Side-chain swaps in a nanobody designed against PolX

The target was PolX, a DNA polymerase/3'-5' exonuclease from Verrucomicrobiota, and the sequence used may represent a single domain of it. The binder was a nanobody (VHH) of 113 residues. Nothing was measured experimentally: all structures and binding effects described here were computed.

Target sequence: MMEKNDIASVLDEIATFMELTGENPFKIRAYSAGARILENMTEDLGEVIASGKLADIPGLGEALVDKITTLRRDGVLPFHQKLKASIPAGLLEVMQIPGSARRRSARSGRSSPSRISRN

Starting nanobody sequence: QVQLQESGGGLVQPGGSLRLSCAASGTTYNIDDMGWYRQAPGKERELVASIYEDGDTKYAESVEGRFTISRDNVKNTLYLQMNSLKPEDTAMYYCRDRWTGSWGQGTQVTVSS

Modelled complex:
Amino acid sequence: MMEKNDIASVLDEIATFMELTGENPFKIRAYSAGARILENMTEDLGEVIASGKLADIPGLGEALVDKITTLRRDGVLPFHQKLKASIPAGLLEVMQIPGSARRRSARSGRSSPSRISRN
Amino acid sequence: QVQLQESGGGLVQPGGSLRLSCAASGTTYNIDDMGWYRQAPGKERELVASIYEDGDTKYAESVEGRFTISRDNVKNTLYLQMNSLKPEDTAMYYCRDRWTGSWGQGTQVTVSS
């Protein structure tokens, strides 16, 4: 079974791929937020899933819960594999270059698309 | 915040048809991962049909072959075509955005001889 933090990493990678392909910003944020929720969760993920309470957590919609559950059980998500295959290989290499990390930007202080905008 | 509004319910005889609509507003992006649910009096809410991001669909066994879920990305609207309706299909029908977890207010379908 895939561990909680590995699942979170996959969700982050999905968010990055979706950003590159111009996907729905709400979905991109949902994947990123879901990754943070999993990383900060103190409960055992397997027990939360088995009790049916994962969908009760604010910020986790039914669609994302389905994907988390699939990753936990199977260690692979067909949607993720298909999405990754749609990214040109050269673009994948650029994303992994030290200092240009989408992951680092998403984690370490890159403003959301809403940026530091005034209200 | 997405807002969902169902319509198209009503009273229909057994064997009849209805088309439910669920209009999504309050967002700049298209709906995609959506579902129709129903709740009959005294029963738990149950999934009727789902449509996923990639267009795949899934149906409850009790409605497969009779109901068709679809969406129109131009109108940002989810549909449920219900054919060969039976008294057992009588329920309040709800649409749900499976990403946000948002529910519509529901539309009543009553199948009565």

The site was largely helical. In the starting model it included the target's loop residue N24, a stretch from F26 to Y31, another from E62 to K67, and F79 and K82. It thus offered aromatic and aliphatic surface alongside charges of both signs. Residues are numbered sequentially along each chain, not by an antibody scheme, and every swap was in the binder. Each step was made on, and compared with, the parent sequence, meaning the best design up to that point.

Step 1. Y29V+D54V changed two binder loops. In CDR1, Y29 had rested against the target's N24 and F26, and in CDR2, D54 had formed a salt bridge with the target's K82. The pair likely made the nanobody a tighter binder, and the variant became the parent sequence. V29 made no lasting contact, V54 lay against the target's P78 and K82, and the binder's N30 gained a hydrogen bond to the target's K27. Valine may have suited the proline ring and the hydrocarbon stem of the lysine, but the two swaps were not tested separately.

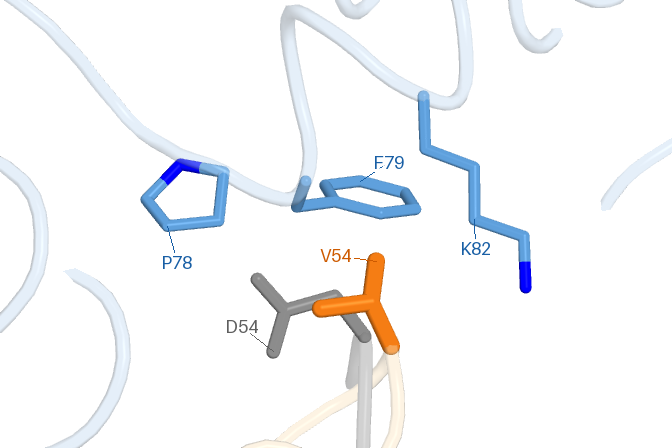
D54V beside target P78, F79 and K82, with the old binder laid onto the new pose; in the close-ups the old side chain is gray, the new one orange and the target's residues blue. Only one of the repeated predictions is pictured each time, with dashes for its possible hydrogen bonds; the text follows the consensus of the predictions, so the two can differ.

Step 2. V54L lengthened the CDR2 side chain that touched the target's P78 and K82. With this swap the nanobody was predicted to bind less strongly, and valine was retained. L54 reached the target's F79 as well, but the binder's N30 lost its hydrogen bond to K27, and its K58 no longer sat near the like-charged R73 of the target. These mixed changes did not clearly explain the result, although the longer side chain may have nudged the binder out of its preferred fit.

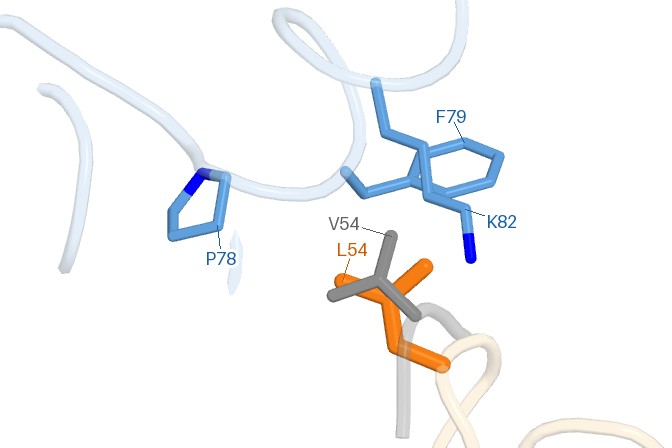
V54L with target P78, F79 and K82.

Step 3. E53D+R96S+R98E altered three charged residues. E53, in CDR2, had paired with the target's K67 and touched F79. In CDR3, R96 had formed a salt bridge with the target's E62, and R98 had bridged to both E62 and D66. The modelled binder ended up binding worse, and the swaps were dropped. D53 preserved the contacts of E53, and E98 kept a backbone hydrogen bond to the target's A63. However, the CDR3 salt bridges disappeared, as did a hydrogen bond from the binder's framework Y37 to E62. Removing positive charge and adding negative charge opposite an acidic patch was a plausible cause, though no swap was isolated.

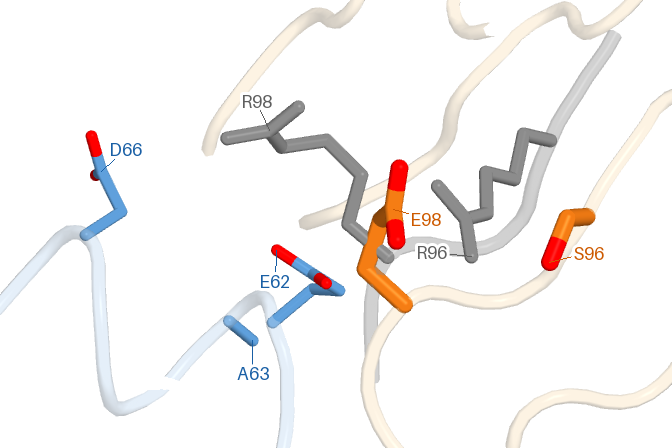
R98E and R96S with target E62, A63 and D66.

Step 4. V29F put an aromatic ring at a CDR1 position where valine had no persistent contact with the target. It was predicted to make the nanobody a tighter binder and was carried forward. F29 settled against the target's N24 and P25, while the hydrogen bond from the binder's N30 to K27 was lost. The ring may have covered surface that valine could not reach, although this alone did not show that the position needed a ring.

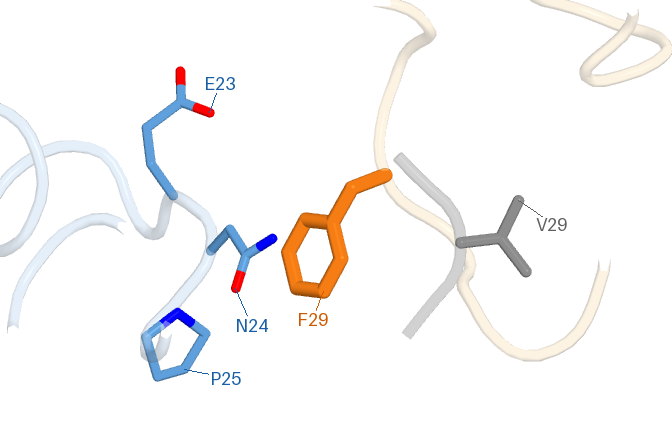
V29F near target E23, N24 and P25, with the old binder laid onto the new pose.

Step 5. F29R replaced the ring lying against the target's N24 and P25 with a long, positively charged side chain. Edited this way, the nanobody was expected to bind less strongly, so F29 stayed. R29 found no stable partner on the target. Besides giving up the ring's contacts, the swap may have brought an unfavorable charge into the neighborhood of the target's K27, though no such contact was seen.

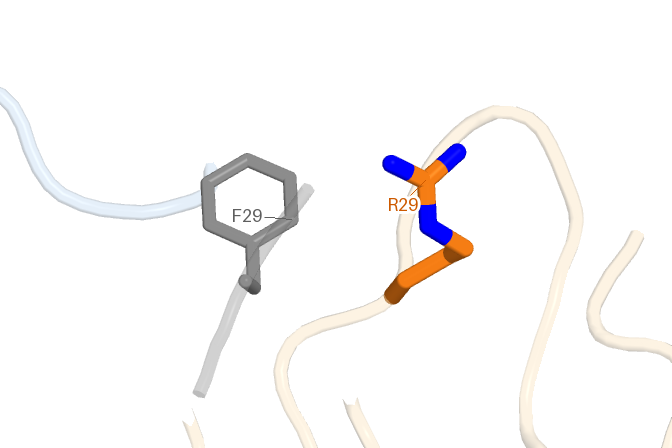
F29R, with the old binder laid onto the new pose and no target residue close enough to be drawn.

Step 6. I31L+D33N+W99Y combined two CDR1 swaps with one in CDR3. I31 had made no regular contact, while D33 had touched the target's A63 and formed a salt bridge with K67. W99 had lain among the target's F26, K27, A30, Y31, A63 and K67. The binder ended up binding better in the prediction, and all three swaps entered the parent sequence. L31 remained out of contact, and N33 kept A63 but lost the salt bridge. Y99 touched K27, Y31, A63 and L64 and hydrogen-bonded to Y31, while the binder's D32 now sat near the target's similarly charged E23. With both favorable and unfavorable changes present, the gain could not be assigned to any one swap.

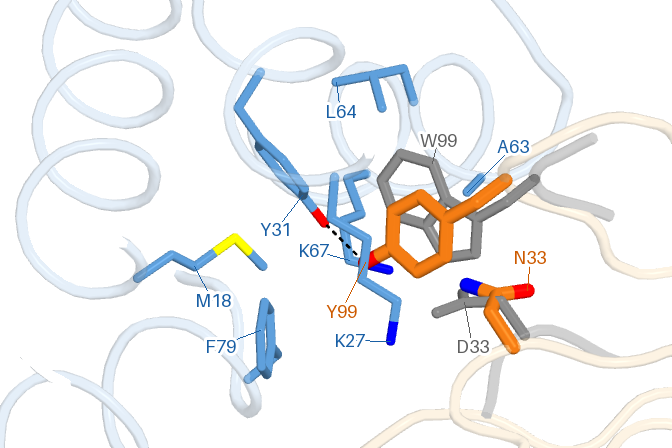
W99Y and D33N among target residues including K27, Y31, A63, L64 and K67.

Step 7. V54W+Y99V enlarged one side chain and shrank another. In the parent's model, V54 had touched the target's P78, F79 and K82, and Y99 had sat against K27, Y31, A63 and L64. The pair likely made the nanobody a far looser binder and was discarded. W54 reached no new target residues, and V99 lost both L64 and the hydrogen bond to Y31. The binder's D32 traded its salt bridge with K27 for a backbone hydrogen bond, and R98 gained a backbone bond to E62. Excess bulk at 54, an underfilled space at 99, or both could have been responsible.

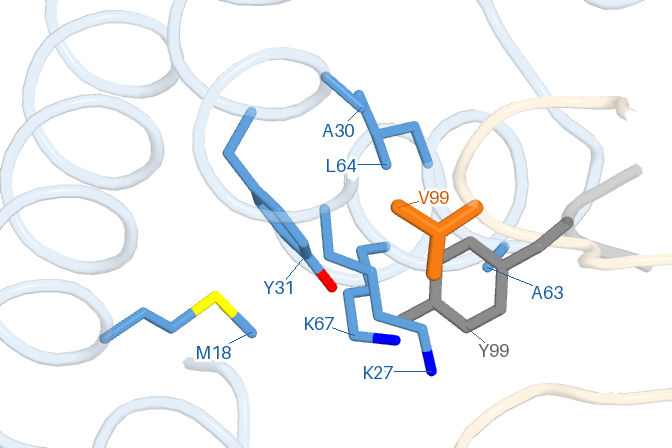
Y99V among target residues including K27, A30, Y31, A63 and L64.

Step 8. R98K kept the positive charge of a CDR3 residue that formed salt bridges with the target's E62 and D66 and a backbone hydrogen bond with A63. With lysine there, the nanobody was predicted to bind more strongly, and the swap was adopted. K98 preserved those bonds and also lay against A63. Elsewhere, the binder's F29 reached the target's F26 and its Y52 met D66, although its K58 came near the target's R73. The smaller charged group of lysine may have let the binder seat more closely while still satisfying the acidic patch.

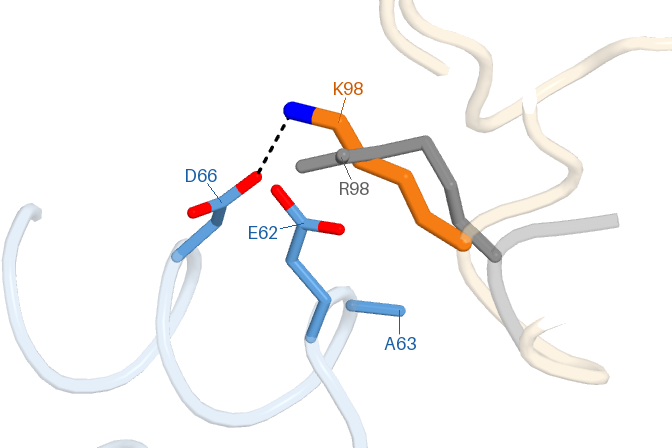
R98K with target E62, A63 and D66.

Step 9. R96F put a neutral ring in place of the CDR3 arginine that paired with the target's E62. The binder ended up binding far worse by the computed estimate, and R96 was kept. The variant could not be placed reliably on the target, so its contacts could not be interpreted. Phenylalanine cannot form a salt bridge, and the result suggested that pairing with E62 helped to anchor the binder.

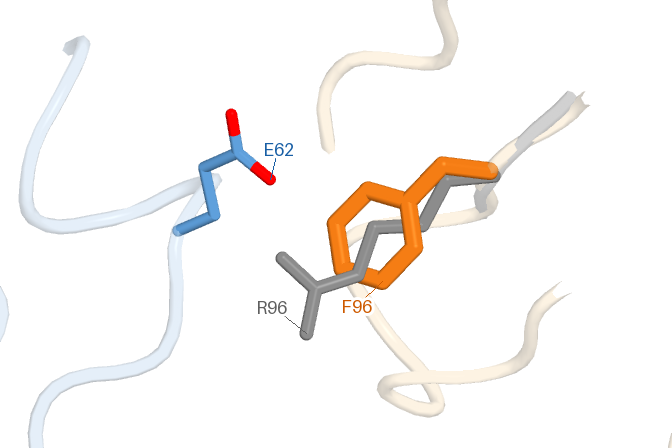
R96F and target E62, with the variant laid onto the earlier design's pose.

Step 10. D56T+K98R changed D56 in CDR2, which had only grazed the target's P78, and K98, which had engaged E62, A63 and D66. The pair was predicted to make the nanobody a much looser binder and was not kept. T56 had no consistent contact, and R98 retained the salt bridges and backbone bond but no longer lay against A63. The binder's Y52 lost its packing with D66, and V54 shifted from P78 and K82 to F79. Given step 8, the return to arginine probably contributed, but the share due to D56T remained unknown.

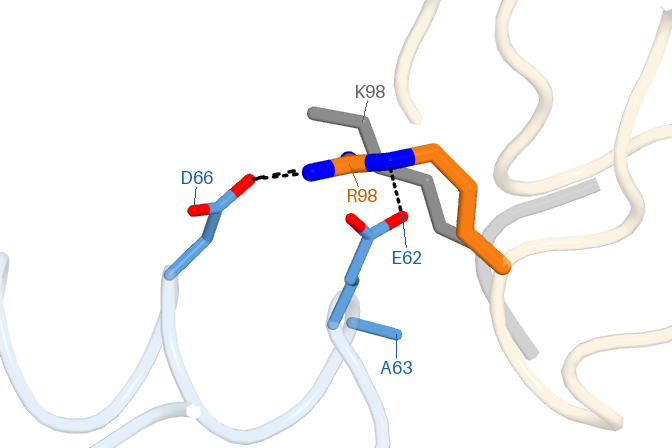
K98R with target E62, A63 and D66.

Step 11. Y99Q exchanged the CDR3 ring for a flexible amide. The tyrosine had touched the target's K27, Y31 and A63 and hydrogen-bonded to Y31. So edited, the nanobody was expected to bind less strongly, and the parent sequence stood. Q99 touched only K27, and the binder's F29 lost contact with F26. Glutamine can form hydrogen bonds, but it apparently could not replace a broad, flat surface lying across these helical residues.

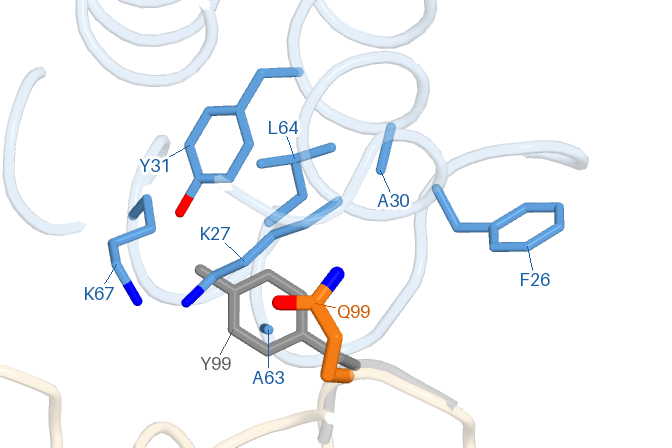
Y99Q among target residues including F26, K27, Y31 and A63.

Step 12. F29S removed the CDR1 ring, which by then lay against the target's N24, F26 and K27. The modelled binder ended up binding about as well as before, and F29 remained in the parent sequence. S29 made no steady contact, so the ring's packing appeared dispensable in this background. The contacts therefore did not fully explain why phenylalanine had outperformed valine and arginine in earlier backgrounds.

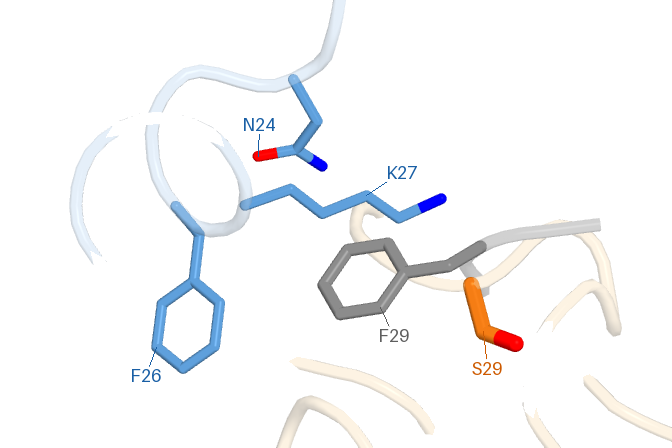
F29S with target N24, F26 and K27.

Step 13. Y52L replaced a CDR2 tyrosine that both rested against the target's D66 and hydrogen-bonded to it. The swap likely made the nanobody a far looser binder and was set aside. L52 fell out of contact, and new contacts from the binder's N30 to K27 and from V54 to F79 did not compensate. Leucine is shorter and has no hydroxyl to offer a carboxylate, so the loss of reach, of hydrogen bonding, or of both probably mattered.

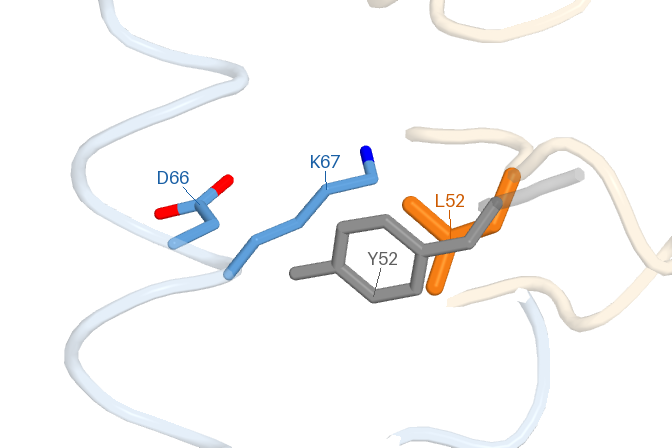
Y52L with target D66 and K67.

Step 14. N33I+Y52D+E53I changed neighboring residues of CDR1 and CDR2. N33 had touched the target's A63, Y52 had bonded to D66, and E53 had paired with K67 while touching F79. With these swaps the nanobody was predicted to bind much less strongly, and none was retained. No trustworthy binding arrangement emerged. In the parent's geometry, D52 would have faced another acid and I53 would have left K67 without its salt-bridge partner, but the individual effects were not resolved.

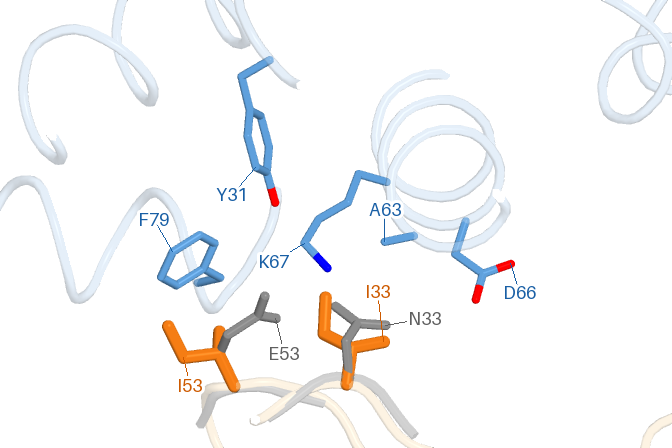
E53I and N33I with target Y31, A63, D66, K67 and F79, with the variant laid onto the earlier design's pose.

Step 15. R96Q+Y99L+T100L lay entirely within CDR3. R96 had paired with the target's E62, Y99 had contacted K27, Y31 and A63, and T100 had brushed F26. The binder ended up binding far worse in the prediction, and the parent sequence was unchanged. L99 touched K27, A30, Y31, A63 and L64, and L100 touched F26 and K27, but Q96 hardly reached E62. The binder's N30 and E53 gained hydrogen bonds, whereas F29 left N24 and F26, and D32 lost its salt bridge with K27. The added nonpolar contact seemed not to offset the lost salt bridges and ring, though the three swaps could not be weighed separately.

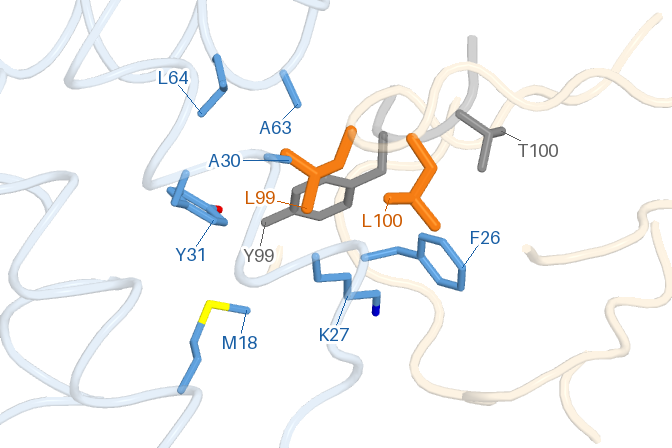
Y99L and T100L among target residues including F26, K27, A30, Y31, A63 and L64.

Step 16. Y52K+Y99I replaced the tyrosines that hydrogen-bonded to the target's D66 and Y31, respectively. Together the swaps likely made the nanobody a much looser binder, and they were dropped. The position of the variant on the target was too uncertain to give contacts. Lysine might in principle have paired with D66, but any such benefit was evidently insufficient with both rings gone.

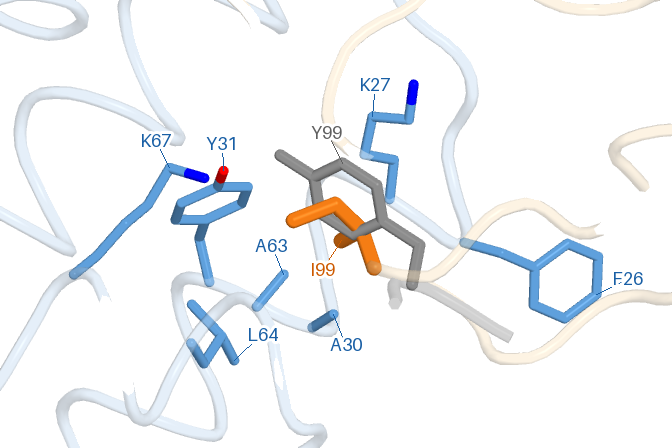
Y99I among target residues including K27, Y31, A63 and K67, with the variant laid onto the earlier design's pose.

Step 17. Y99S kept a hydroxyl but removed the ring that lay against the target's K27, Y31 and A63. With serine there, the nanobody was expected to bind far less strongly, and tyrosine stayed. The binder took up a different pose, in which S99 only skimmed A63. This suggested that a large side chain at 99 helped to set the binder's orientation, and that a hydroxyl alone could not do so.

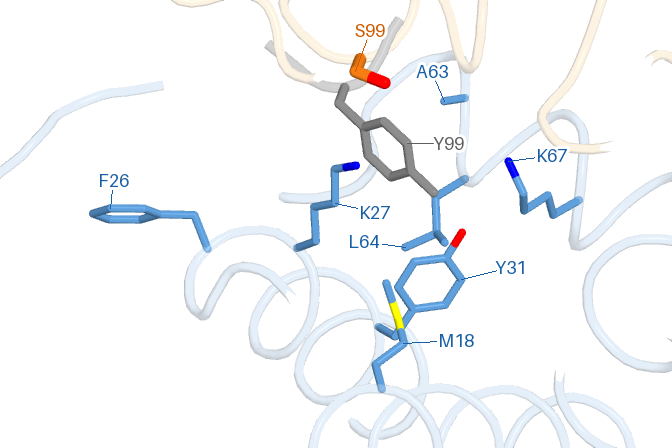
Y99S among target residues including F26, K27, Y31, A63 and L64.

Step 18. Y99K placed a positive charge where the tyrosine had met the target's K27, Y31 and A63. The binder was computed to end up binding far worse, and the swap was rejected. No dependable model of the complex was obtained. Lysine lacked the ring's flat surface and would have sat near the target's own K27 and K67, so both shape and charge may have counted against it.

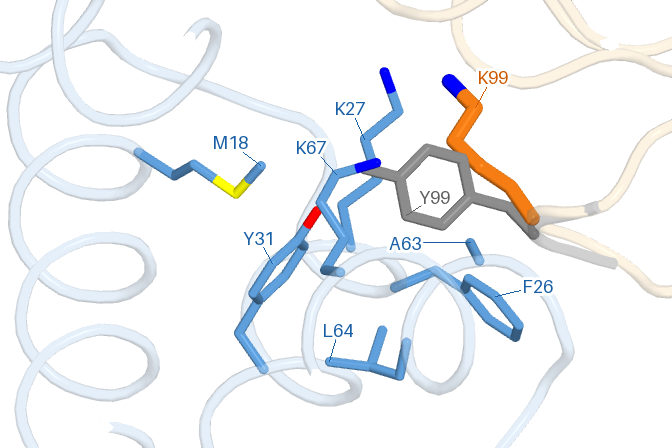
Y99K among target residues including K27, Y31, A63 and K67, with the variant laid onto the earlier design's pose.

Step 19. Y99W returned the starting residue to the position where tyrosine had touched the target's K27, Y31 and A63 and hydrogen-bonded to Y31. It likely made the nanobody a tighter binder and was carried forward. W99 gave up the hydrogen bond but extended its contacts to F26 and L64, and the binder's D56 came to rest against P78. The larger ring system probably filled this largely nonpolar space more completely. The result also hinted that the gain in step 6 had come from I31L or D33N, although residue 98 had changed in the meantime.

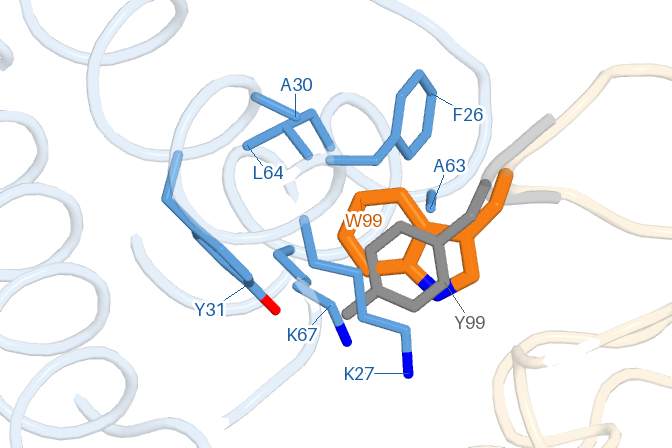
Y99W among target residues including F26, K27, Y31, A63 and L64.

The design from step 19 was the best overall. It differed from the start by Y29F+I31L+D33N+D54V+R98K, was predicted to bind far better, and had a confidently modelled interface.

Final nanobody sequence: QVQLQESGGGLVQPGGSLRLSCAASGTTFNLDNMGWYRQAPGKERELVASIYEVGDTKYAESVEGRFTISRDNVKNTLYLQMNSLKPEDTAMYYCRDKWTGSWGQGTQVTVSS

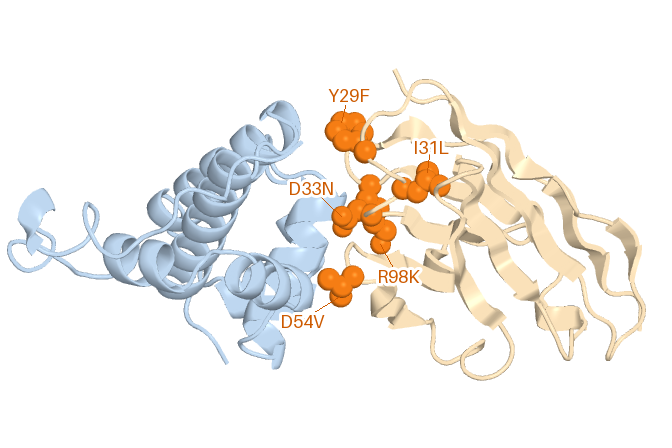
The whole final complex, with the target pale blue, the binder pale orange and the side chains that differ from the start shown as orange spheres.

The predictions favored a binder with a large aromatic residue at 99, lying among the target's F26, K27, Y31, A63 and L64. Tryptophan did best, followed by tyrosine, while glutamine did worse and serine and lysine far worse. Aliphatic residues there were tested only in combinations, all of which fared badly. Opposite the acidic E62 and D66, the predictions favored arginine at binder position 96, lysine over arginine at 98, and tyrosine at 52 to hydrogen-bond with D66. Every variant that gave up R96, Y52 or the positive charge at 98 was predicted to bind worse.

Around this core, the final model paired the binder's D32 with the target's K27 and its E53 with K67, and had hydrogen bonds from T28 to N24, N33 to K67 and Y37 to E62, though these were not tested one by one. Beside the target's P78 and K82, compact valine was favored over leucine at binder position 54. Position 29 was more tolerant, with phenylalanine and serine about equal and valine and arginine less favored than phenylalanine. On these predictions, the changes to avoid were losing the ring at 99 or 52, removing positive charge opposite the acidic patch, and adding bulk at 54 merely to reach more of the target.